Sequence changes in a 77-residue minibinder against acylphosphatase

The target is acylphosphatase, a small enzyme that hydrolyses acyl phosphates; the sequence used may be one domain of it. The starting design is a helical minibinder of 77 residues. Its modelled position on the target is not reliable, so none of its residues can be credited with a particular contact at the outset. Each variant below is built on the best design so far, called the parent. Structures and outcomes alike are computed, not measured: a variant is judged by how its interface scores in a predicted structure.

Target sequence: MAAAAPSNSASGRDGSGSERQTVRASIRGVVQGVFYRAWTKETADSLGLDGWVRNLPDGSVEAVFSGPSSSVDQMLTLSKRGPKSARVEQVDVEPYKDDVGKGFEVKRGKY
Starting binder sequence: QLPDLSEPPYEDLYLEFIKELREALAAGGSGQAVFEKYEAKLEEMAEGHYSKNQLRLKKILLEMMRGAVPRQEAAAQ

The first variant carries one substitution, D12L, in helix 1 of the binder. D12 has no dependable contact to lose, because the parent itself is not reliably placed. The substitution is predicted to be harmful, and the parent is kept. L12 has no trustworthy contacts either, so the structures do not explain the result. The change does replace a negative charge with a greasy side chain.

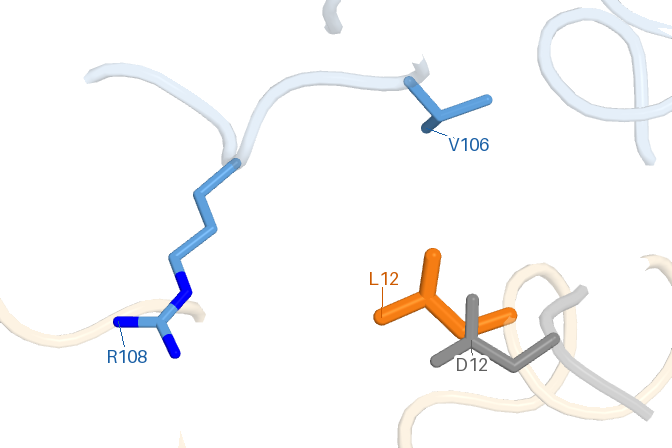
Close-up of D12L, with the old side chain in gray, the new one in orange and target residues V106 and R108 in blue. These views use one predicted model apiece and draw its polar contacts as dashes; the text goes by what most predictions agree on, which may be fewer bonds.

The next variant combines E11A in helix 1 with R56K in helix 3. Neither original residue has an assignable partner on the target. Together the substitutions are predicted to be harmful, and the parent again stands. The new model is no better placed, so no contact accounts for the loss. E11A removes a charge while R56K preserves one, but the pair cannot be separated.

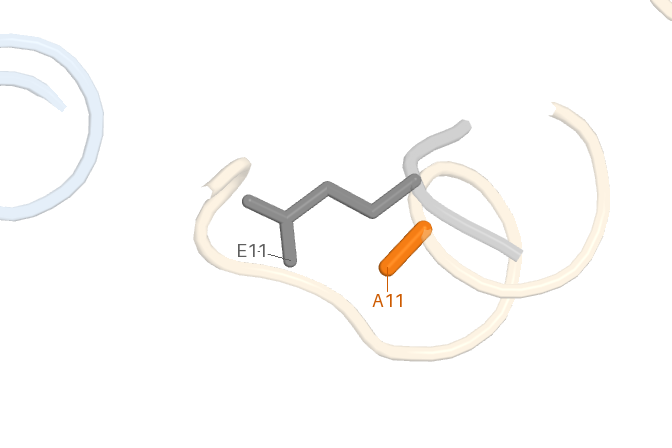
Close-up of E11A, with the old binder laid onto the new pose and no target residue close enough to be drawn.

Three substitutions in helix 1 follow: E11Q, L15S and I18L. The positions they alter still lack defined contacts. This set, too, is predicted to be harmful and is not carried forward. The new side chains gain no reliable placement, and the contacts offer no explanation. E11Q removes a charge, L15S swaps a greasy side chain for a small polar one, and I18L is conservative.

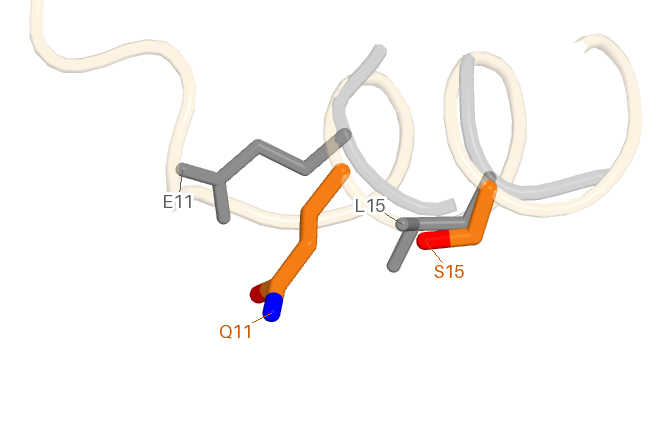
Close-up of E11Q and L15S, with the old binder laid onto the new pose and no target residue close enough to be drawn.

P70V changes a single residue in helix 3, again one with no assignable contact. The substitution is predicted to be helpful, by a large margin, and the variant becomes the new parent. The binder now has a confident modelled position, yet V70 itself has no lasting contact with the target. The benefit is therefore probably indirect; proline fits poorly within a helix, and valine may let this one form more cleanly.

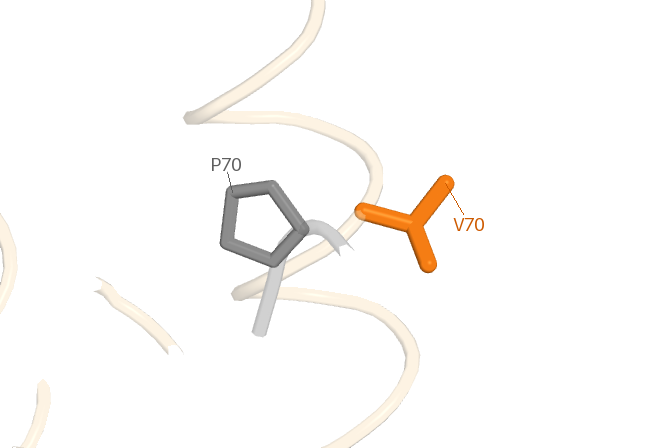
Close-up of P70V, with no target residue close enough to be drawn.

With the binder placed, contacts can be read. The next variant pairs E7S in helix 1 with I60A in helix 3. In the parent, the E7 side chain hydrogen-bonds to the backbone of target G33 and F35, rests against both residues and forms a salt bridge with target R37. I60 lies against target F35 and S85. The pair is predicted to be strongly harmful, and the parent is retained. The confident placement disappears, and these contacts with it. Serine lacks the charge to pair with R37 and alanine offers less greasy surface, so either loss could contribute.

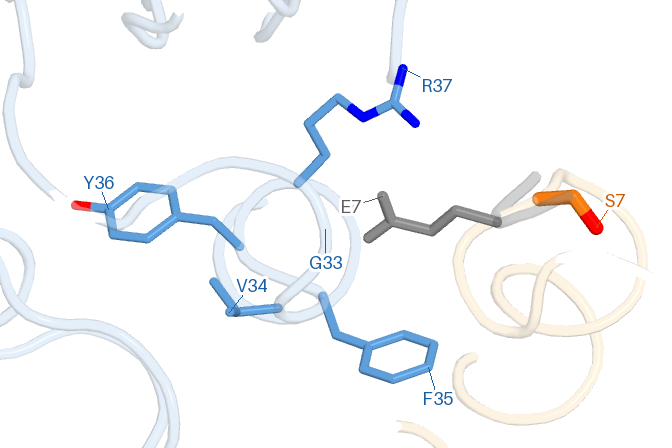
Close-up of E7S, with target residues G33, V34, F35, Y36 and R37.

P8D introduces an acid near the start of helix 1, where P8 rests against target R108. Alone, it is predicted to be harmless, with no meaningful gain, so the parent does not change. D8 stays against R108 and forms salt bridges with target R37 and R108. E7 and E11 also pick up hydrogen bonds to the target backbone, at V34 for E7 and at R37 and A38 for E11. Against that, E7 and L57 both lose their packing against F35, which may offset the added charge pairing.

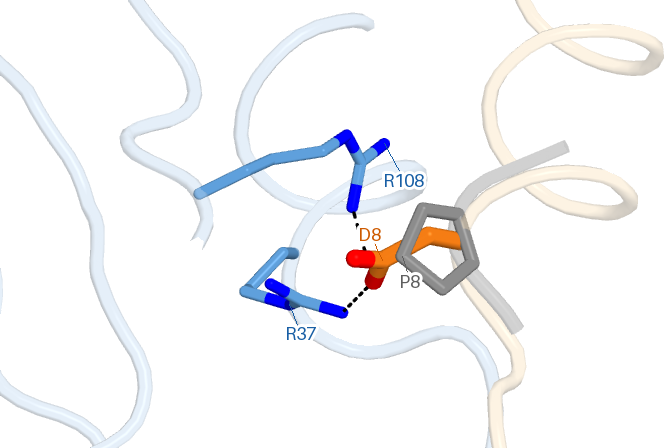
Close-up of P8D, with target residues R37 and R108.

The next variant has E7Q and I18F in helix 1 and I60H in helix 3. E7 and I60 have the parent contacts already described, while I18 lies against target E42. The combination is predicted to be strongly harmful, and the parent remains in place. No reliable contacts survive. Glutamine resembles glutamate in size but is uncharged, so it cannot keep the salt bridge to R37; histidine is more polar than isoleucine beside F35. The effect of I18F cannot be separated from these.

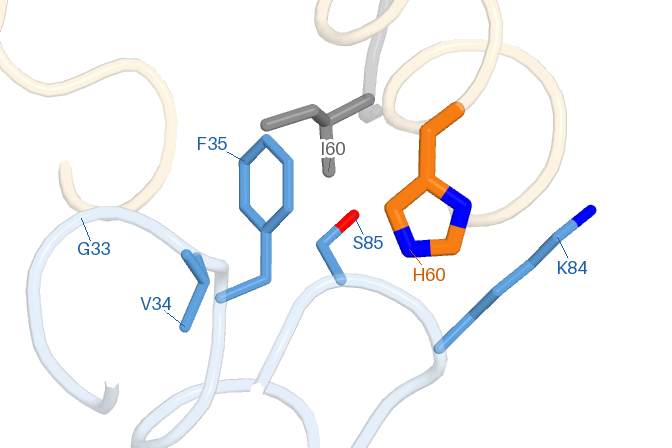
Close-up of I60H, with target residues G33, V34, F35, K84 and S85.

D12N and L15I are both in helix 1. D12 forms a salt bridge with target R108, and L15 rests against target A38 and K41. The two together are predicted to be harmless, and the parent is unchanged. N12 replaces the salt bridge with a hydrogen bond to R108, while I15 keeps K41 but gives up A38. Both new side chains retain part of the old interaction, which is probably why little changes.

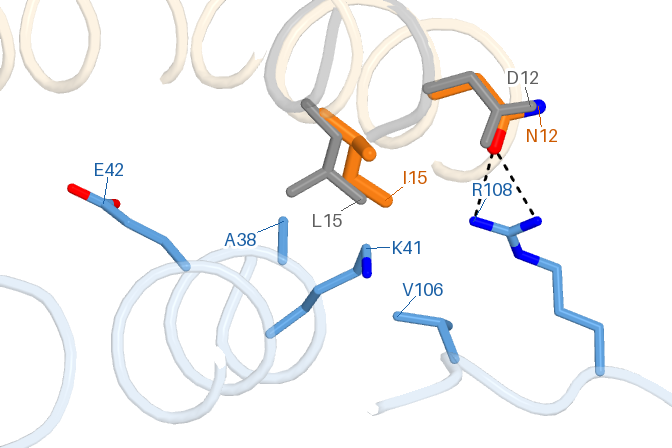
Close-up of L15I and D12N, with target residues A38, K41, E42, V106 and R108.

L61Q and Q72H both fall in helix 3. L61 lies against target F35, whereas Q72 makes only a marginal contact with target E42. This pair is predicted to be strongly harmful and is set aside. The reliable placement is lost. Putting a polar glutamine where a greasy leucine meets an aromatic ring is a likely contributor, though Q72H was not tested separately.

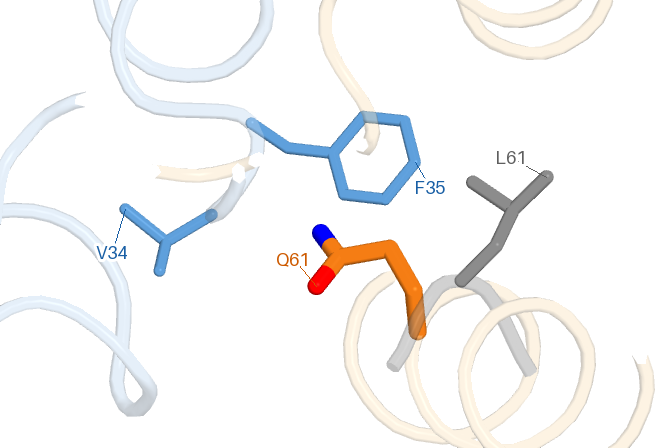
Close-up of L61Q, with the variant laid onto the earlier design's pose and target residues V34 and F35.

S6P alters the loop just before helix 1, at a residue with no lasting target contact. By itself it is predicted to be strongly harmful, so the parent holds. P6 does not touch the target steadily either, but its neighbour E7 loses its hydrogen bonds to the backbone of G33 and F35 and its packing against G33. Proline is rigid, and may shift E7 out of position in this sequence.

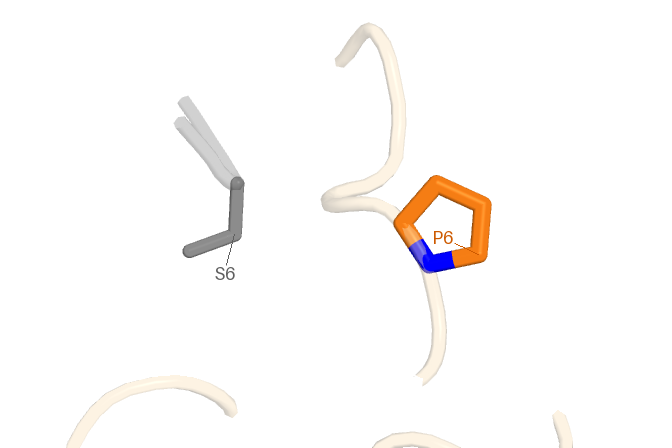
Close-up of S6P, with the old binder laid onto the new pose and no target residue close enough to be drawn.

Next come R22K in helix 1 with L57I and R71E in helix 3. R22 hydrogen-bonds to the backbone of target E42, L57 rests against target F35, and R71 forms a salt bridge with E42. The trio is predicted to be strongly harmful, leaving the parent as it was. K22 forms a salt bridge with E42 and I57 still meets F35, but E71 has no steady contact, and Y14 loses its hydrogen bond to E42 and its packing there. R71E places a negative charge near a negative target residue, a plausible source of trouble.

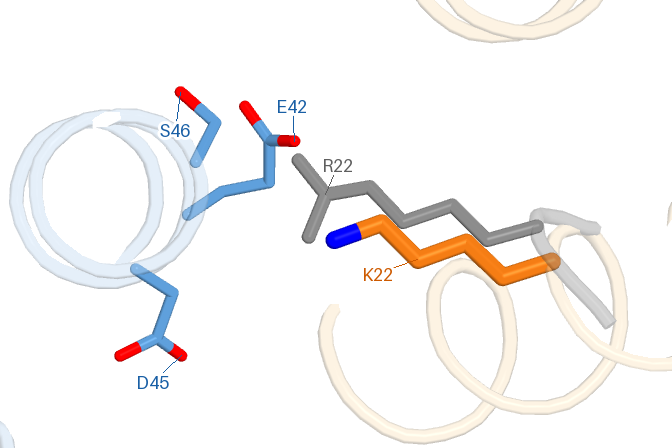
Close-up of R22K, with target residues E42, D45 and S46.

E11W in helix 1 is combined with R56V in helix 3. E11 lies against target F35, R37 and A38 and forms salt bridges with R37 and R108; R56 hydrogen-bonds to the backbone of G33. Together the substitutions are predicted to be strongly harmful, and the parent persists. The dependable placement vanishes. Tryptophan has no charge to offer the two arginines, and valine's side chain cannot hydrogen-bond to G33, so both may matter.

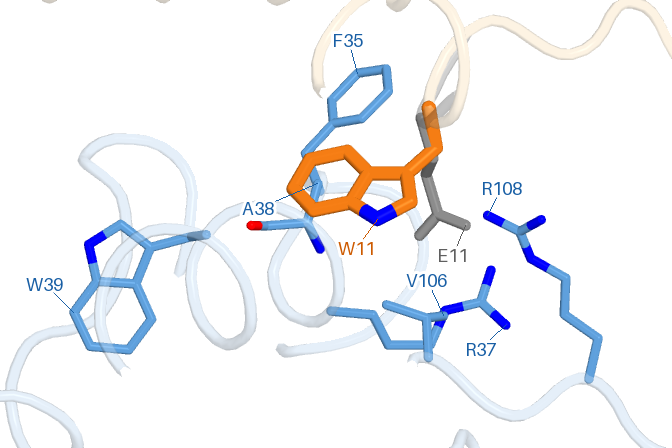
Close-up of E11W, with the variant laid onto the earlier design's pose and target residues F35, R37, A38, W39, V106 and R108.

The next variant brings S6P and P8D together with K59N in helix 3. S6 and K59 have no lasting target contact, while P8 rests against R108. The combination is predicted to be helpful, and it replaces the parent. D8 forms salt bridges with R37 and R108 and still lies against R108; P6 and N59 make no steady contact. The contacts do not fully explain the gain, since P8D alone forms the same bridges without benefit, and S6P alone fares badly.

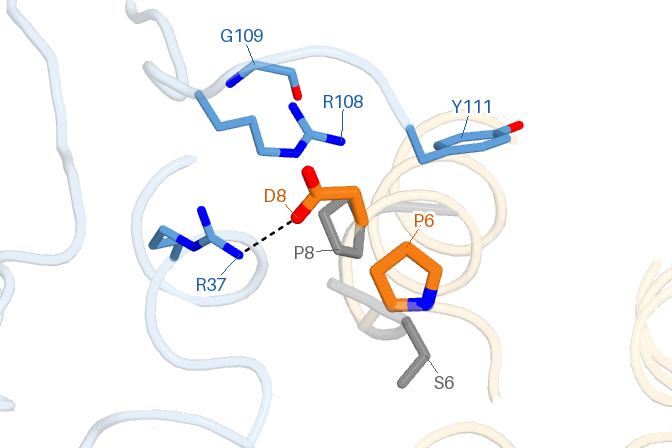
Close-up of P8D and S6P, with target residues R37, R108, G109 and Y111.

R22K returns, now with L57Y. In the parent, R22 hydrogen-bonds to the backbone of E42, and L57 lies against F35. The pair is predicted to be helpful and becomes the new parent. Y57 covers G33 as well as F35, while K22 has no steady contact. E7 gains a hydrogen bond to the backbone of V34, and E11 gains one to the backbone of R37 plus packing against R108. The larger aromatic ring of Y57 may help, although R22K is not isolated.

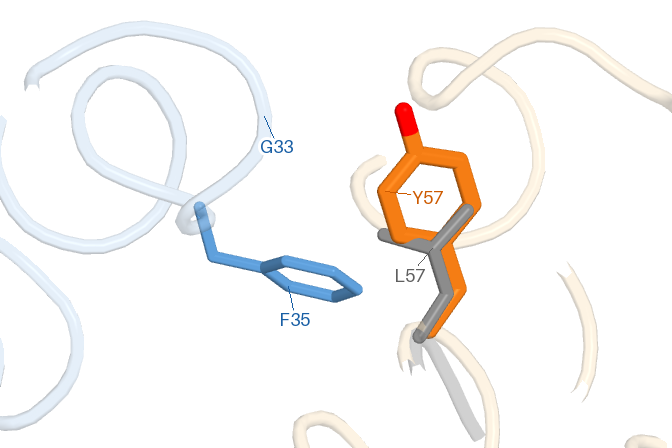
Close-up of L57Y, with target residues G33 and F35.

Y14W exchanges one aromatic residue for another in helix 1. Y14 hydrogen-bonds to target E42 and rests against it. This substitution is predicted to be harmful, and the parent is retained. W14 moves to A38 instead. K22 gains a salt bridge with E42, but R71 loses its own, and E11 no longer rests against R108. Tryptophan's bulk probably disturbs the arrangement around E42.

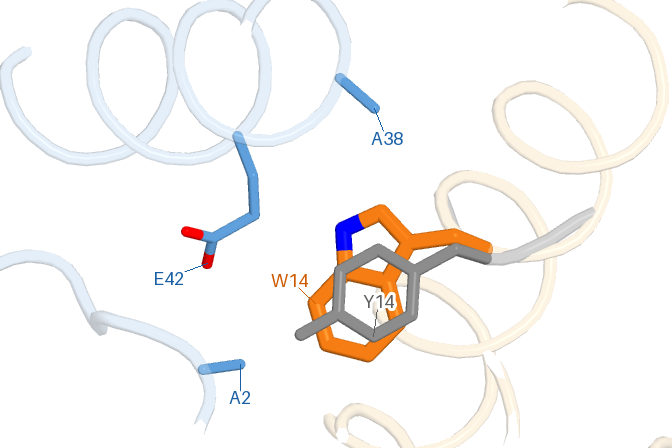
Close-up of Y14W, with the old binder laid onto the new pose and target residues A2, A38 and E42.

Another variant carries E11D in helix 1 with Y57F and E63M in helix 3. E11 now lies against F35, R37, A38 and R108, hydrogen-bonds to the backbone of R37 and A38, and bridges to R37 and R108. Y57 rests against G33 and F35, and E63 only grazes target K84. The trio is predicted to be strongly harmful, so it is rejected. D11 keeps F35, A38 and the bridge to R37, but loses the rest. F57 keeps the contacts of Y57, and M63 lightly meets K84 and S85. L5 gains contact with target N55, while E7 loses its hydrogen bonds to the backbone of V34 and F35. The shorter acid at position 11 is a likely factor, not a proven one.

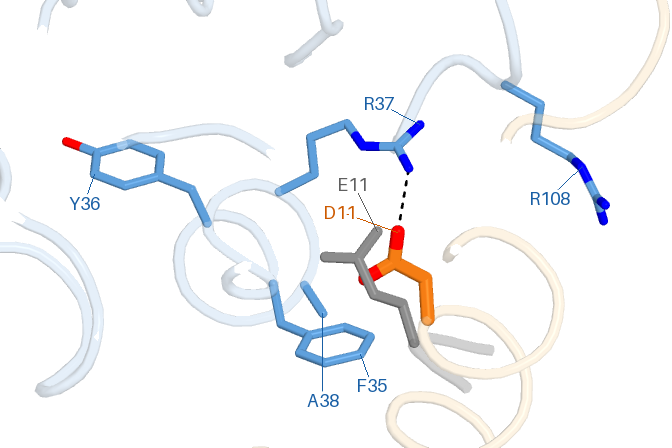
Close-up of E11D, with target residues F35, Y36, R37, A38 and R108.

Y10F in helix 1 is joined by I60R and L61M in helix 3. All three original side chains lie against target F35. The set is predicted to be strongly harmful, and the parent is kept. F10 still rests against F35, and R60 meets F35 and S85 with a hydrogen bond to S85, but M61 has only a weak hold on F35. R56 also loses its hydrogen bond to the backbone of G33. A charged side chain at position 60 may suit this greasy patch poorly, despite its new hydrogen bond.

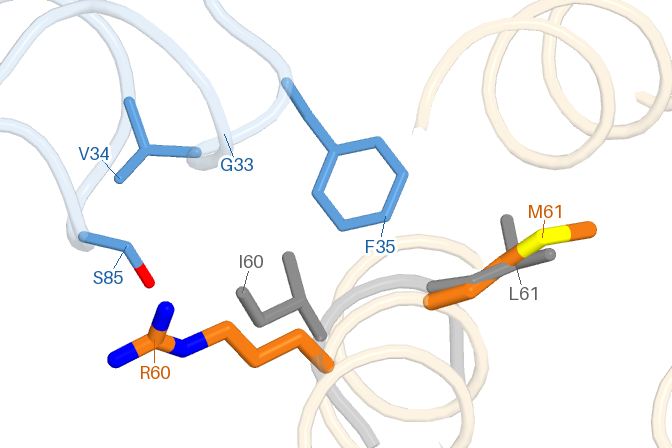
Close-up of I60R and L61M, with target residues G33, V34, F35 and S85.

The best design overall is therefore the R22K and L57Y variant, which also carries P70V, S6P, P8D and K59N. It is predicted to be far better than the starting design, with a confident modelled interface.

Final binder sequence: QLPDLPEDPYEDLYLEFIKELKEALAAGGSGQAVFEKYEAKLEEMAEGHYSKNQLRYKNILLEMMRGAVVRQEAAAQ

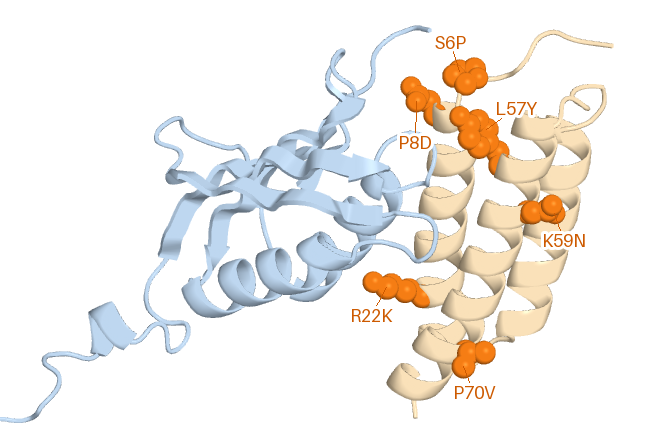
The whole final complex, with the target in pale blue, the binder in pale orange and the side chains that differ from the start as orange spheres.

The predictions favor a binder that meets this target with two helices. In helix 1, acids face the basic target residues R37 and R108. Glutamate is the best-supported choice at positions 7 and 11: every replacement tried there came in a harmful combination, so the evidence is consistent but not isolated. Aspartate at position 8 forms the same kind of pairing but adds little alone, and position 12 appears to tolerate asparagine, though not leucine in the unplaced starting design.

Target F35 wants greasy or aromatic neighbours: Y10, Y57, I60, L61 and M64 in the final model. Smaller or more polar side chains at 60, and glutamine or methionine at 61, appear only in strongly harmful combinations. Tyrosine suits position 57, but whether its hydroxyl matters is unresolved. Position 15 accepts leucine or isoleucine. R56 supplies a hydrogen bond to the backbone of G33, and valine there is best avoided, with the same caution about combined edits.

Around target E42, the predictions favor tyrosine over tryptophan at position 14 and a positive charge at position 71, while position 22 can be lysine. Away from the contacts, valine is strongly favored over proline at position 70. Proline at position 6 depends on its surroundings: it is harmful alone, yet present in the best design.